# Reading an antibody interface with a DUF3539 protein

The target, a DUF3539 family protein from Cyanobacteriota: MSETYLNHPTFGLLFRVCVVDENKELFTTLYAQRLFFLVTTRGDGITCEPIGRADARFLVENRLRVLRRMGQSQEYDQLVVIHQRTF

The starting antibody Fv: VH: EVQLVESGGGLVQPGGSLRLSCAASGFISRVSIDNWVRQAPGKGLEWVGQIGSGILSGTTHYAESVKGRFTISRDDSKNSLYLQMNSLKTEDTAVYYCARETIKDDDPFDYWGQGTTVTVSS VL: DIVMTQTPLSLSVTPGQPASISCKSSQSLELYNGTIYLNWVLQKPGQSPQRLIYEGSNRDSGVPDRFSGSGSGTDFTLKISRVEAEDVGVYYCMQSELTITFGQGTKLEIK

Co-folded model of the target and the binder:
């Protein structure tokens, strides 16, 4: 499966980090200095909301804990790689 | 100042219902995992259940002993956490605490309220 | 569910002497990057629980440095280098990976 990207008018290409909720996903910049965005998808469009690094880390680590509990080993392993590179 | 304050405890007969509230104030982070924990008289701490913040979808988890009888909810506009307890049993008698896992100054932080007492007795 | 087993369940210590409490989990509490979802909680007589140690070994603000946590994987230890009178209460280990499970508690008394 290919990676999911989003073009931000100001920050350029954003990379999807993980699912947060049914219609919410965490995205980050590809640069060394990471910025984080909560992307909400609705039927009529997308909103990008900046969030702090500490909150983003909390969300990713929560997702890792969920995936481990659910036994979703492939998705867990993929997110581990992203977590290592990002945080 | 960061605070969690429980309320709504009292005396209720078996089979009855009660709704506990936990008011949160002074928190800055947009993410939390909120828990209800109880302690029967003379016993240890027992986890009751949890709910994630609105960013975390509000997903709930429950201890097996309360599943189907208790419901946890949040009202983000009031910064409040609720525990709806139905079909109460005498073994539900306990002090009920709310506790919040969140972030302060980039560190994980855990806060506890003062507790509210529920007594289930005929 | 993750089961937390705590030993001893009761501990009577002369003031100034060390104390040690062991906690064992039925599953590893260590994430791939070394993050440990093991906490130590103290409940003093008549008070709400308060966290002392998070992520296995980090002291919360205001916790004296005589308290130390250690361990990894499934085996964890809380040590008090010199027990003082205000240390009396019940100590719980607590896992918080996704849900929460407490150990049975260790009652610390001064003899």
């Amino acid at each position: 499966m290919s990676e999911t990207y989003l073009n931000h008018p100001t920050f350029g290409l954003l990379f999807r980090v993980c699912v947060v909720d049914e219609n919410k996903e965490l995205f980050t910049t590809l640069y060394a200095q990471r910025l984080f965005f909560l992307v909400t998808t609705r039927g009529d469009g997308i909103t990008c909301e900046p969030i702090g690094r500490a909150d983003a880390r909390f969300l990713v680590e929560n997702r890792l804990r969920v995936l481990r509990r659910m036994g979703q080993s492939q998705e867990y392993d993929q997110l581990v790689v992203i977590h290592q590179r990002t945080f | 100042e960061v605070q969690l304050v429980e309320s709504g405890g009292g005396l209720v007969q078996p089979g009855g219902s009660l709704r506990l509230s936990c008011a949160a104030s002074g928190f800055i982070s947009r993410v939390s995992i909120d828990n209800w924990v109880r302690q029967a008289p003379g016993k240890g701490l027992e986890w009751v259940g949890q709910i994630g913040s609105g960013i975390l979808s509000g997903t709930t988890h429950y201890a097996e002993s309360v599943k189907g009888r208790f419901t946890i909810s949040r009202d983000d506009s009031k910064n409040s956490l609720y525990l709806q307890m139905n079909s109460l049993k005498t073994e539900d008698t306990a002090v009920y605490y709310c506790a919040r896992e969140t972030i302060k100054d980039d560190d994980p932080f855990d806060y506890w309220g003062q507790g509210t007492t529920v007594t289930v007795s005929s | 569910d993750i089961v937390m087993t705590q030993t001893p369940l009761s501990l009577s210590v002369t003031p100034g002497q060390p104390a040690s409490i062991s906690c064992k989990s039925s599953q590893s509490l260590e994430l791939y990057n070394g993050t440990i979802y093991l906490n130590w909680v103290l409940q003093k007589p008549g008070q709400s629980p308060q966290r002392l140690i998070y992520e296995g070994s980090n002291r919360d603000s205001g916790v004296p440095d005589r308290f130390s946590g250690s361990g990894s994987g499934t085996d964890f230890t809380l040590k008090i280098s010199r027990v003082e009178a205000e240390d009396v209460g019940v100590y719980y280990c607590m896992q918080s990976e996704l849900t929460i499970t407490f150990g049975q508690g260790t009652k610390l008394e001064i003899k």

The site is mostly helical. Target F58 and L59 form a hydrophobic patch near acidic D55, while R65, R68 and R69 supply positive charge. Target D21, K24, L38 and E49 lie on strands.

Antibody residues are marked heavy or light and numbered sequentially along each chain. Every structure and effect on binding here comes from computation, with no experiment behind it.

## Step 1: heavy V31→P, heavy S57→Q, light L98→V

Problem: How do these substitutions in CDR-H1, H2 and L3 compare with the start?

Solution: The variant scores below it. Originally, heavy V31 rests against target D55, F58 and L59, heavy S57 grazes target D21, and light L98 meets target R69. The variant has no reliable pose, so lost packing is only a possible cause.

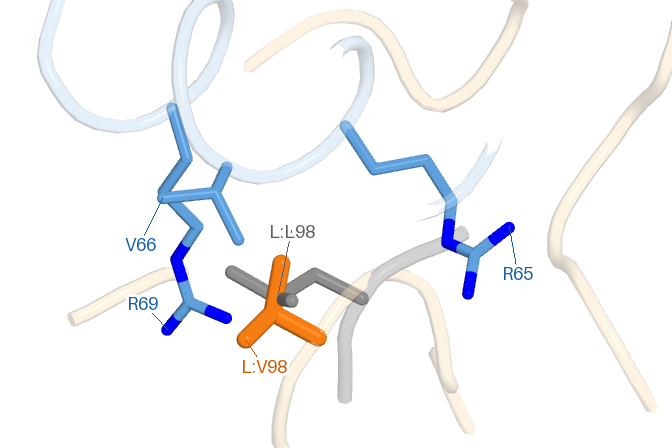
Light L98→V beside target R65, V66 and R69, with the old side chain gray, the new one orange and target residues blue. In every panel, a dashed line is a polar contact in that particular model; the discussion ignores those that don't recur across predictions.

## Step 2: heavy S32→T, heavy I33→E, light E97→V

Problem: What happens when CDR-H1 gains a threonine and an acid, while CDR-L3 loses an acid?

Solution: The design scores below the start. Beforehand, heavy I33 lies against target F58, which heavy S32 only brushes, and light E97 engages target R65 and salt-bridges R68. The new pose is uncertain, but adding charge beside an aromatic ring and removing it beside arginines could both hurt.

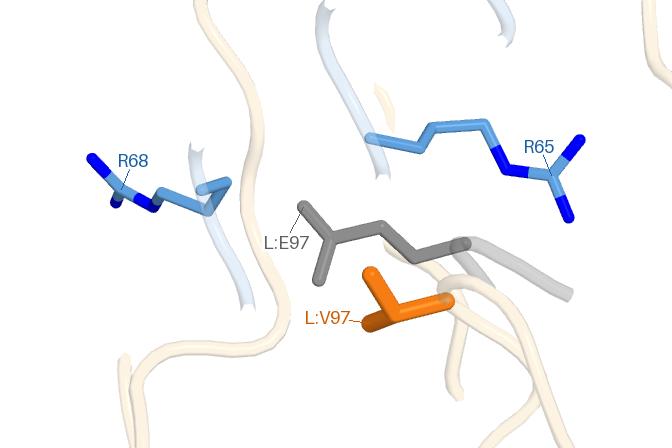
Light E97→V beside target R65 and R68.

## Step 3: heavy I55→L

Problem: Does moving a side-chain branch in CDR-H2 matter?

Solution: Leucine scores above the start and gives a new running best. It keeps isoleucine's contact with target L38 but loses L59. Meanwhile, light E97 gains packing against target R69, and light L98 against target V66, so the benefit may come from how the whole antibody settles.

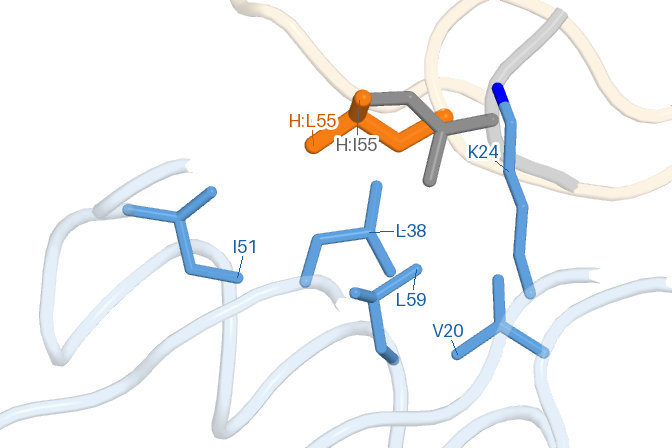
Heavy I55→L among target V20, K24, L38, I51 and L59.

## Step 4: heavy E101→A

Problem: What does alanine do in place of this CDR-H3 glutamate?

Solution: It scores below the running best. The salt bridge to target R65 disappears, and alanine hardly reaches target F58. Light S96 also loses its backbone hydrogen bond to target R65, suggesting that the glutamate helps position this arginine for both chains.

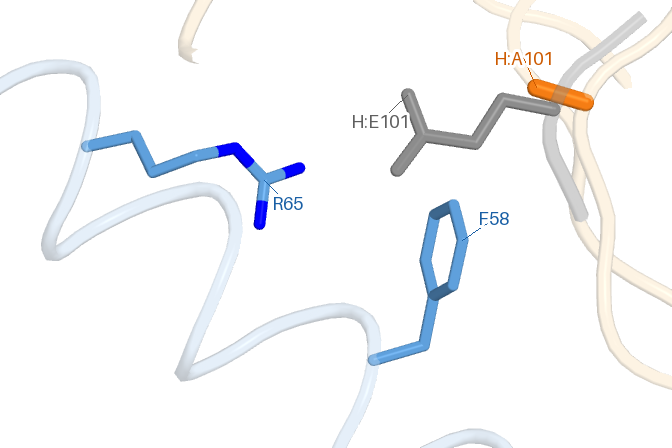
Heavy E101→A beside target F58 and R65.

## Step 5: heavy S29→H

Problem: How does a ring fare at this CDR-H1 position?

Solution: Histidine scores below serine. Both merely skim target D55, which explains little. The cost may be indirect, since heavy V31 loses its packing against target L59, as does light E97 against target R68.

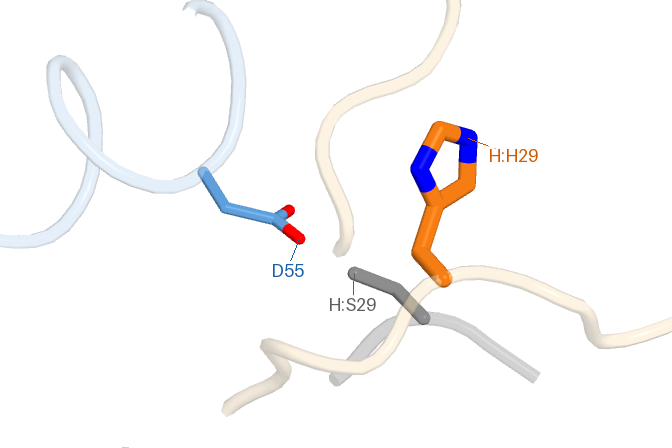
Heavy S29→H beside target D55.

## Step 6: heavy I33→N

Problem: What if this hydrophobic CDR-H1 residue turns polar?

Solution: The variant scores about level with the running best and is not kept. Packing against target F58 gives way to a hydrogen bond with target N62, apparently an even trade.

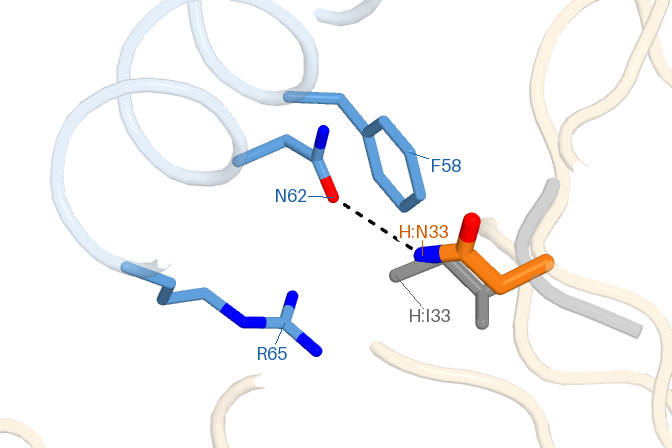
Heavy I33→N near target F58, N62 and R65.

## Step 7: heavy R30→H, heavy V31→W, heavy L56→H

Problem: How do aromatic side chains fare across CDR-H1 and H2?

Solution: Together they score far below the running best. There, heavy R30 salt-bridges target E49 and hydrogen-bonds to the P50 backbone, while heavy V31 and L56 cover target L59. No dependable pose emerges for the variant, though lost charge and crowding are plausible causes.

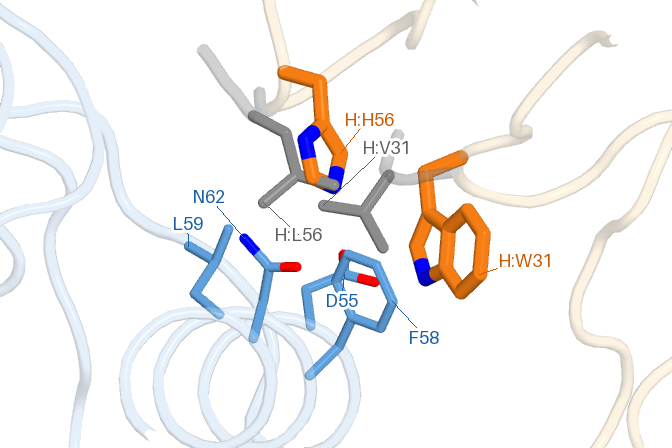
Heavy L56→H and V31→W near target D55, F58, L59 and N62.

## Step 8: light Y32→A

Problem: What follows from removing this CDR-L1 ring?

Solution: The score is essentially unchanged, and tyrosine stays. It lies against target V80, H83 and Q84 and hydrogen-bonds to H83. Alanine keeps target V80 and meets Y76 through packing and a backbone hydrogen bond, which may compensate.

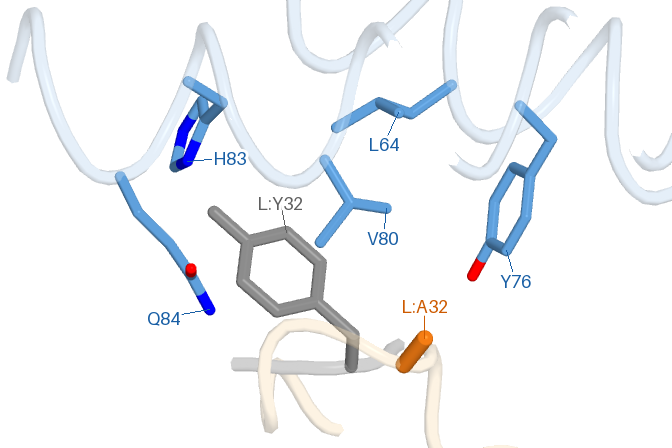
Light Y32→A among target L64, Y76, V80, H83 and Q84.

## Step 9: heavy G52→N, heavy I103→S, light E97→D

Problem: What comes of polar residues in CDR-H2 and H3, with a shorter acid in CDR-L3?

Solution: The combination scores far above the running best and replaces it. Heavy N52 hydrogen-bonds to target D21, where glycine has no lasting contact. Heavy S103 preserves the packing against target A54 and F58 while adding packing and a hydrogen bond with D55. Light D97 shifts the salt bridges from target R68 and R69 to R65 and R68.

Giving the target's carboxylates hydrogen-bond donors plausibly helps, but no single substitution can take the credit.

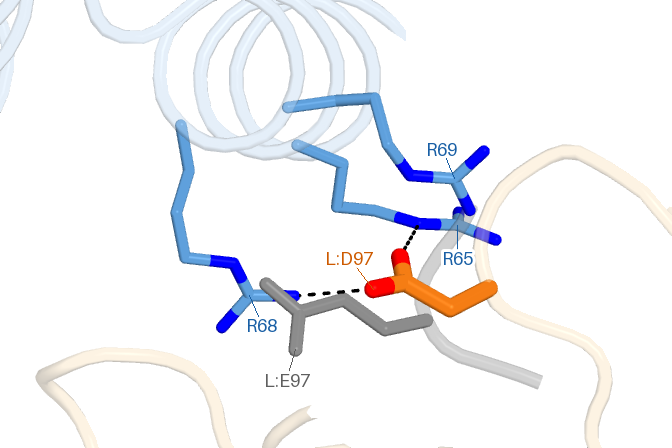
Light E97→D beside target R65, R68 and R69.

## Step 10: heavy L56→Y, heavy T102→L, light S28→T

Problem: How does the interface respond to larger residues in CDR-H2, H3 and L1?

Solution: It scores far below the running best. Heavy Y56 keeps target L59 and adds V20, while the other two positions make little contact before or after. Elsewhere, heavy R30 loses hydrogen bonds to target P50 and D55, and heavy N52 to target D21. The added bulk may displace these polar pairings.

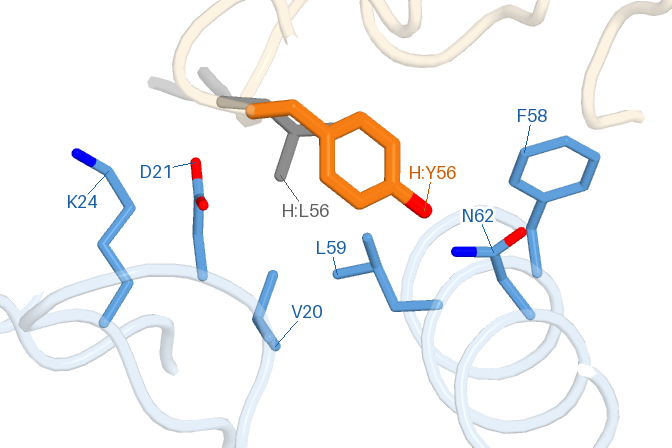
Heavy L56→Y near target V20, D21, F58 and L59.

## Step 11: heavy S32→T, heavy S103→I, light Y32→H

Problem: What if isoleucine returns to CDR-H3, alongside substitutions in CDR-H1 and L1?

Solution: The result falls far below the running best. Heavy I103 cannot make serine's hydrogen bond to target D55, and heavy T32 loses a faint touch on target F58. Light H32 leaves tyrosine's patch around target H83 for Y76. Heavy N52 also releases target D21, so several losses may contribute.

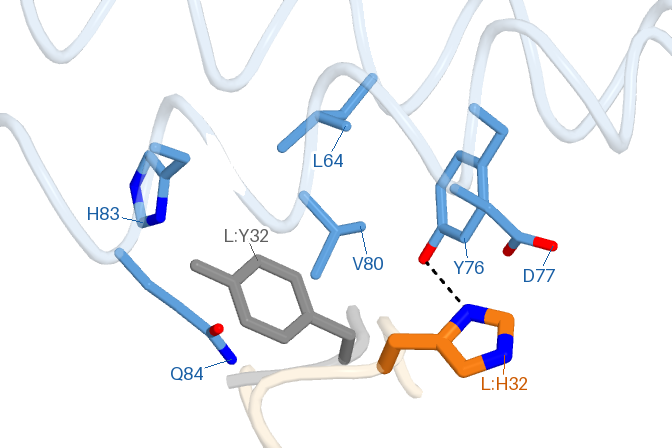
Light Y32→H near target Y76, V80, H83 and Q84.

## Step 12: heavy S57→T, light S96→D, light D97→E

Problem: What do an extra methyl in CDR-H2 and neighboring acids in CDR-L3 do?

Solution: They score about even with the running best, which stands. Heavy T57 retains serine's hydrogen bonds to target D21 and adds packing there and at K24. Light D96 keeps the backbone bond to target R65, and light E97 bridges target R68 and R69 instead of R65 and R68. Either acid seems acceptable at light 97 in this company.

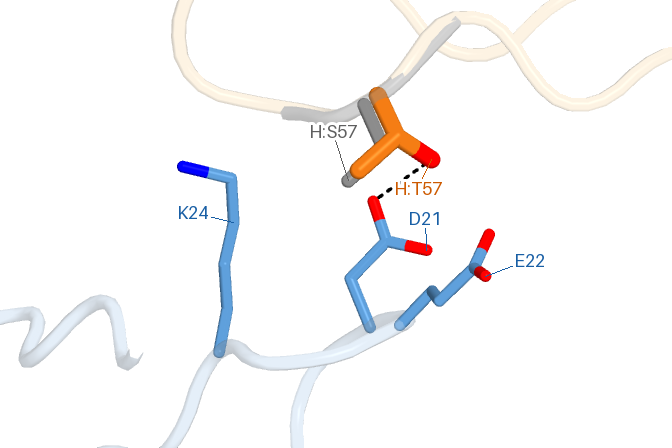
Heavy S57→T beside target D21, E22 and K24.

## Step 13: heavy S57→G, heavy K104→R, light D97→F

Problem: How do glycine in CDR-H2, arginine in H3 and phenylalanine in L3 fare together?

Solution: This variant scores far below the running best. Heavy G57 loses the hydrogen bonds to target D21, and heavy R104 loses lysine's slight contact with target A54. Light F97 still meets target R68 but cannot form salt bridges. The missing polar pairings probably matter most.

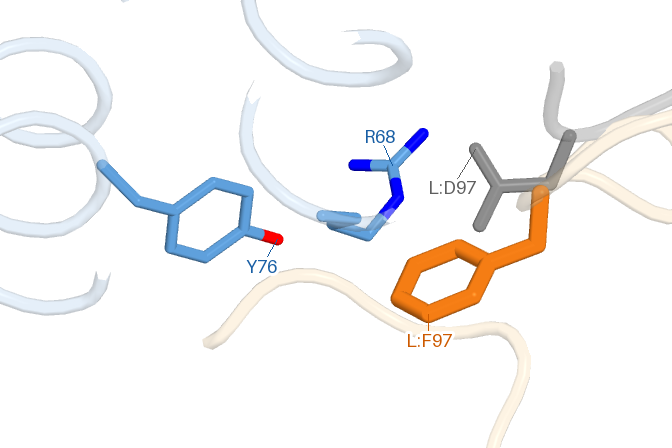
Light D97→F near target R68 and Y76, with the old binder laid onto the new pose.

## Step 14: heavy L55→I, heavy T59→I, heavy T102→Q

Problem: Where do two isoleucines in CDR-H2 and a glutamine in H3 leave the design?

Solution: They put it far below the running best. Heavy L55, which by now meets target E49 and makes a backbone hydrogen bond with K24, gives way to an isoleucine resting on target L38. Heavy I59 loses threonine's hydrogen bond to target D21, while heavy 102 still only grazes target F58. Heavy N52 and S103 lose their hydrogen bonds too, suggesting a wider disturbance.

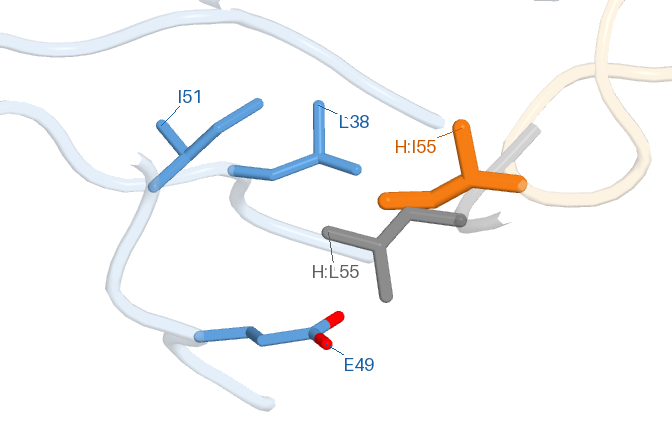
Heavy L55→I beside target L38, E49 and I51.

## Step 15: heavy S103→T, light Y32→D, light S96→D

Problem: What is the effect of threonine in CDR-H3 with two more light-chain acids?

Solution: The design scores below the running best. Heavy T103 keeps the hydrogen bond to target D55 but packs less. Light D32 gives up tyrosine's contacts and sits near target D77, a like charge. Light D96 gains a salt bridge to target R65 as heavy E101 loses its own. Repulsion and competition between acids may both contribute.

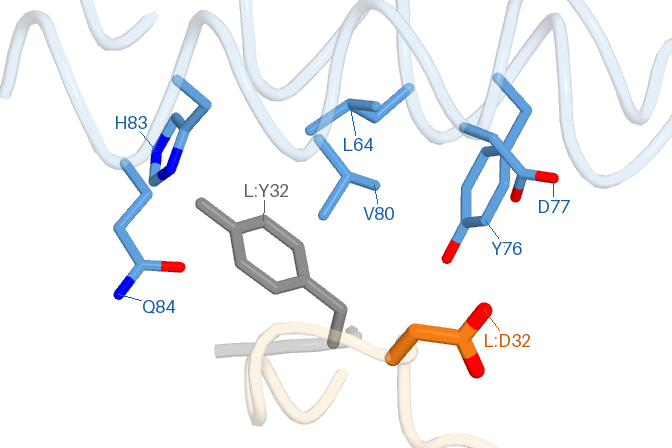
Light Y32→D near target Y76, D77, V80 and H83.

## Step 16: heavy L55→Q

Problem: How does an amide compare with leucine in CDR-H2?

Solution: Glutamine scores below leucine. It gives up the contacts with target K24 and E49 and scarcely reaches V20. New contacts from heavy L56 to target D21 and light T99 to target R69 apparently fail to compensate.

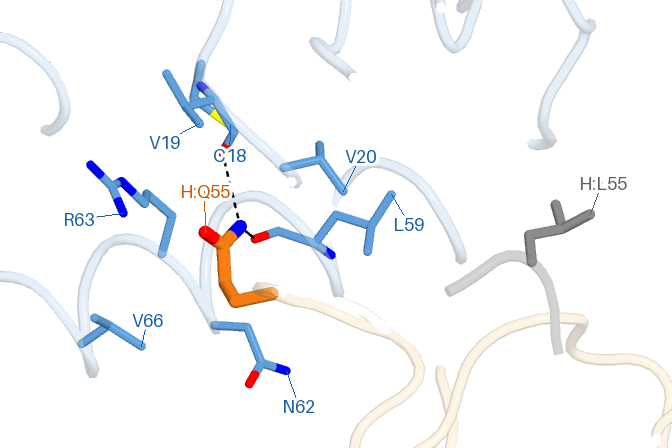
Heavy L55→Q with target V20, L59 and N62, the old binder laid onto the new pose.

## The resulting design

The overall best comes from step 9 and scores far above the start. It carries heavy G52→N, I55→L and I103→S with light E97→D, and its interface is predicted with confidence.

Its sequence: VH: EVQLVESGGGLVQPGGSLRLSCAASGFISRVSIDNWVRQAPGKGLEWVGQINSGLLSGTTHYAESVKGRFTISRDDSKNSLYLQMNSLKTEDTAVYYCARETSKDDDPFDYWGQGTTVTVSS VL: DIVMTQTPLSLSVTPGQPASISCKSSQSLELYNGTIYLNWVLQKPGQSPQRLIYEGSNRDSGVPDRFSGSGSGTDFTLKISRVEAEDVGVYYCMQSDLTITFGQGTKLEIK

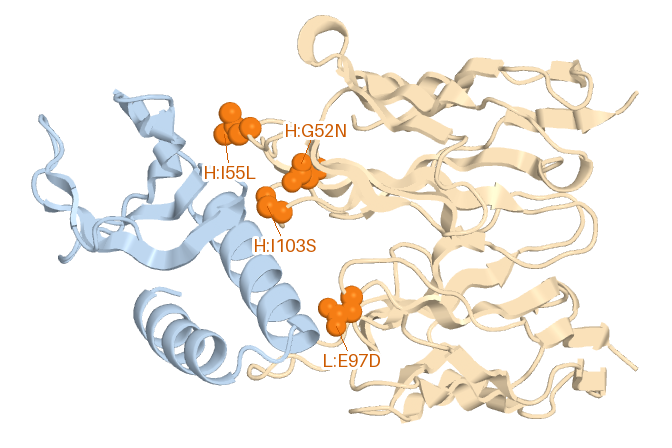
The final complex, target pale blue and binder pale orange, with side chains that differ from the start as orange spheres.

## What this target wants

The predictions favor aliphatic side chains, heavy V31 and L56, over the target's F58 and L59 patch. At heavy 55, they prefer leucine to isoleucine or glutamine.

Around that patch, they favor matched polar groups. Heavy N52, S57 and T59 hydrogen-bond to target D21, heavy S103 does so to target D55, and heavy R30 pairs with target E49. Acids at heavy 101 and light 97 answer the target's arginines. Of these polar positions, only heavy 101 is tested alone. Heavy 33 and light 32 are more forgiving, accepting asparagine and alanine respectively.

The modelled results argue against removing those acids or hydrogen-bond donors and, on the evidence of combined substitutions, against bulky rings at heavy 31 and 56 or an acid near target D77.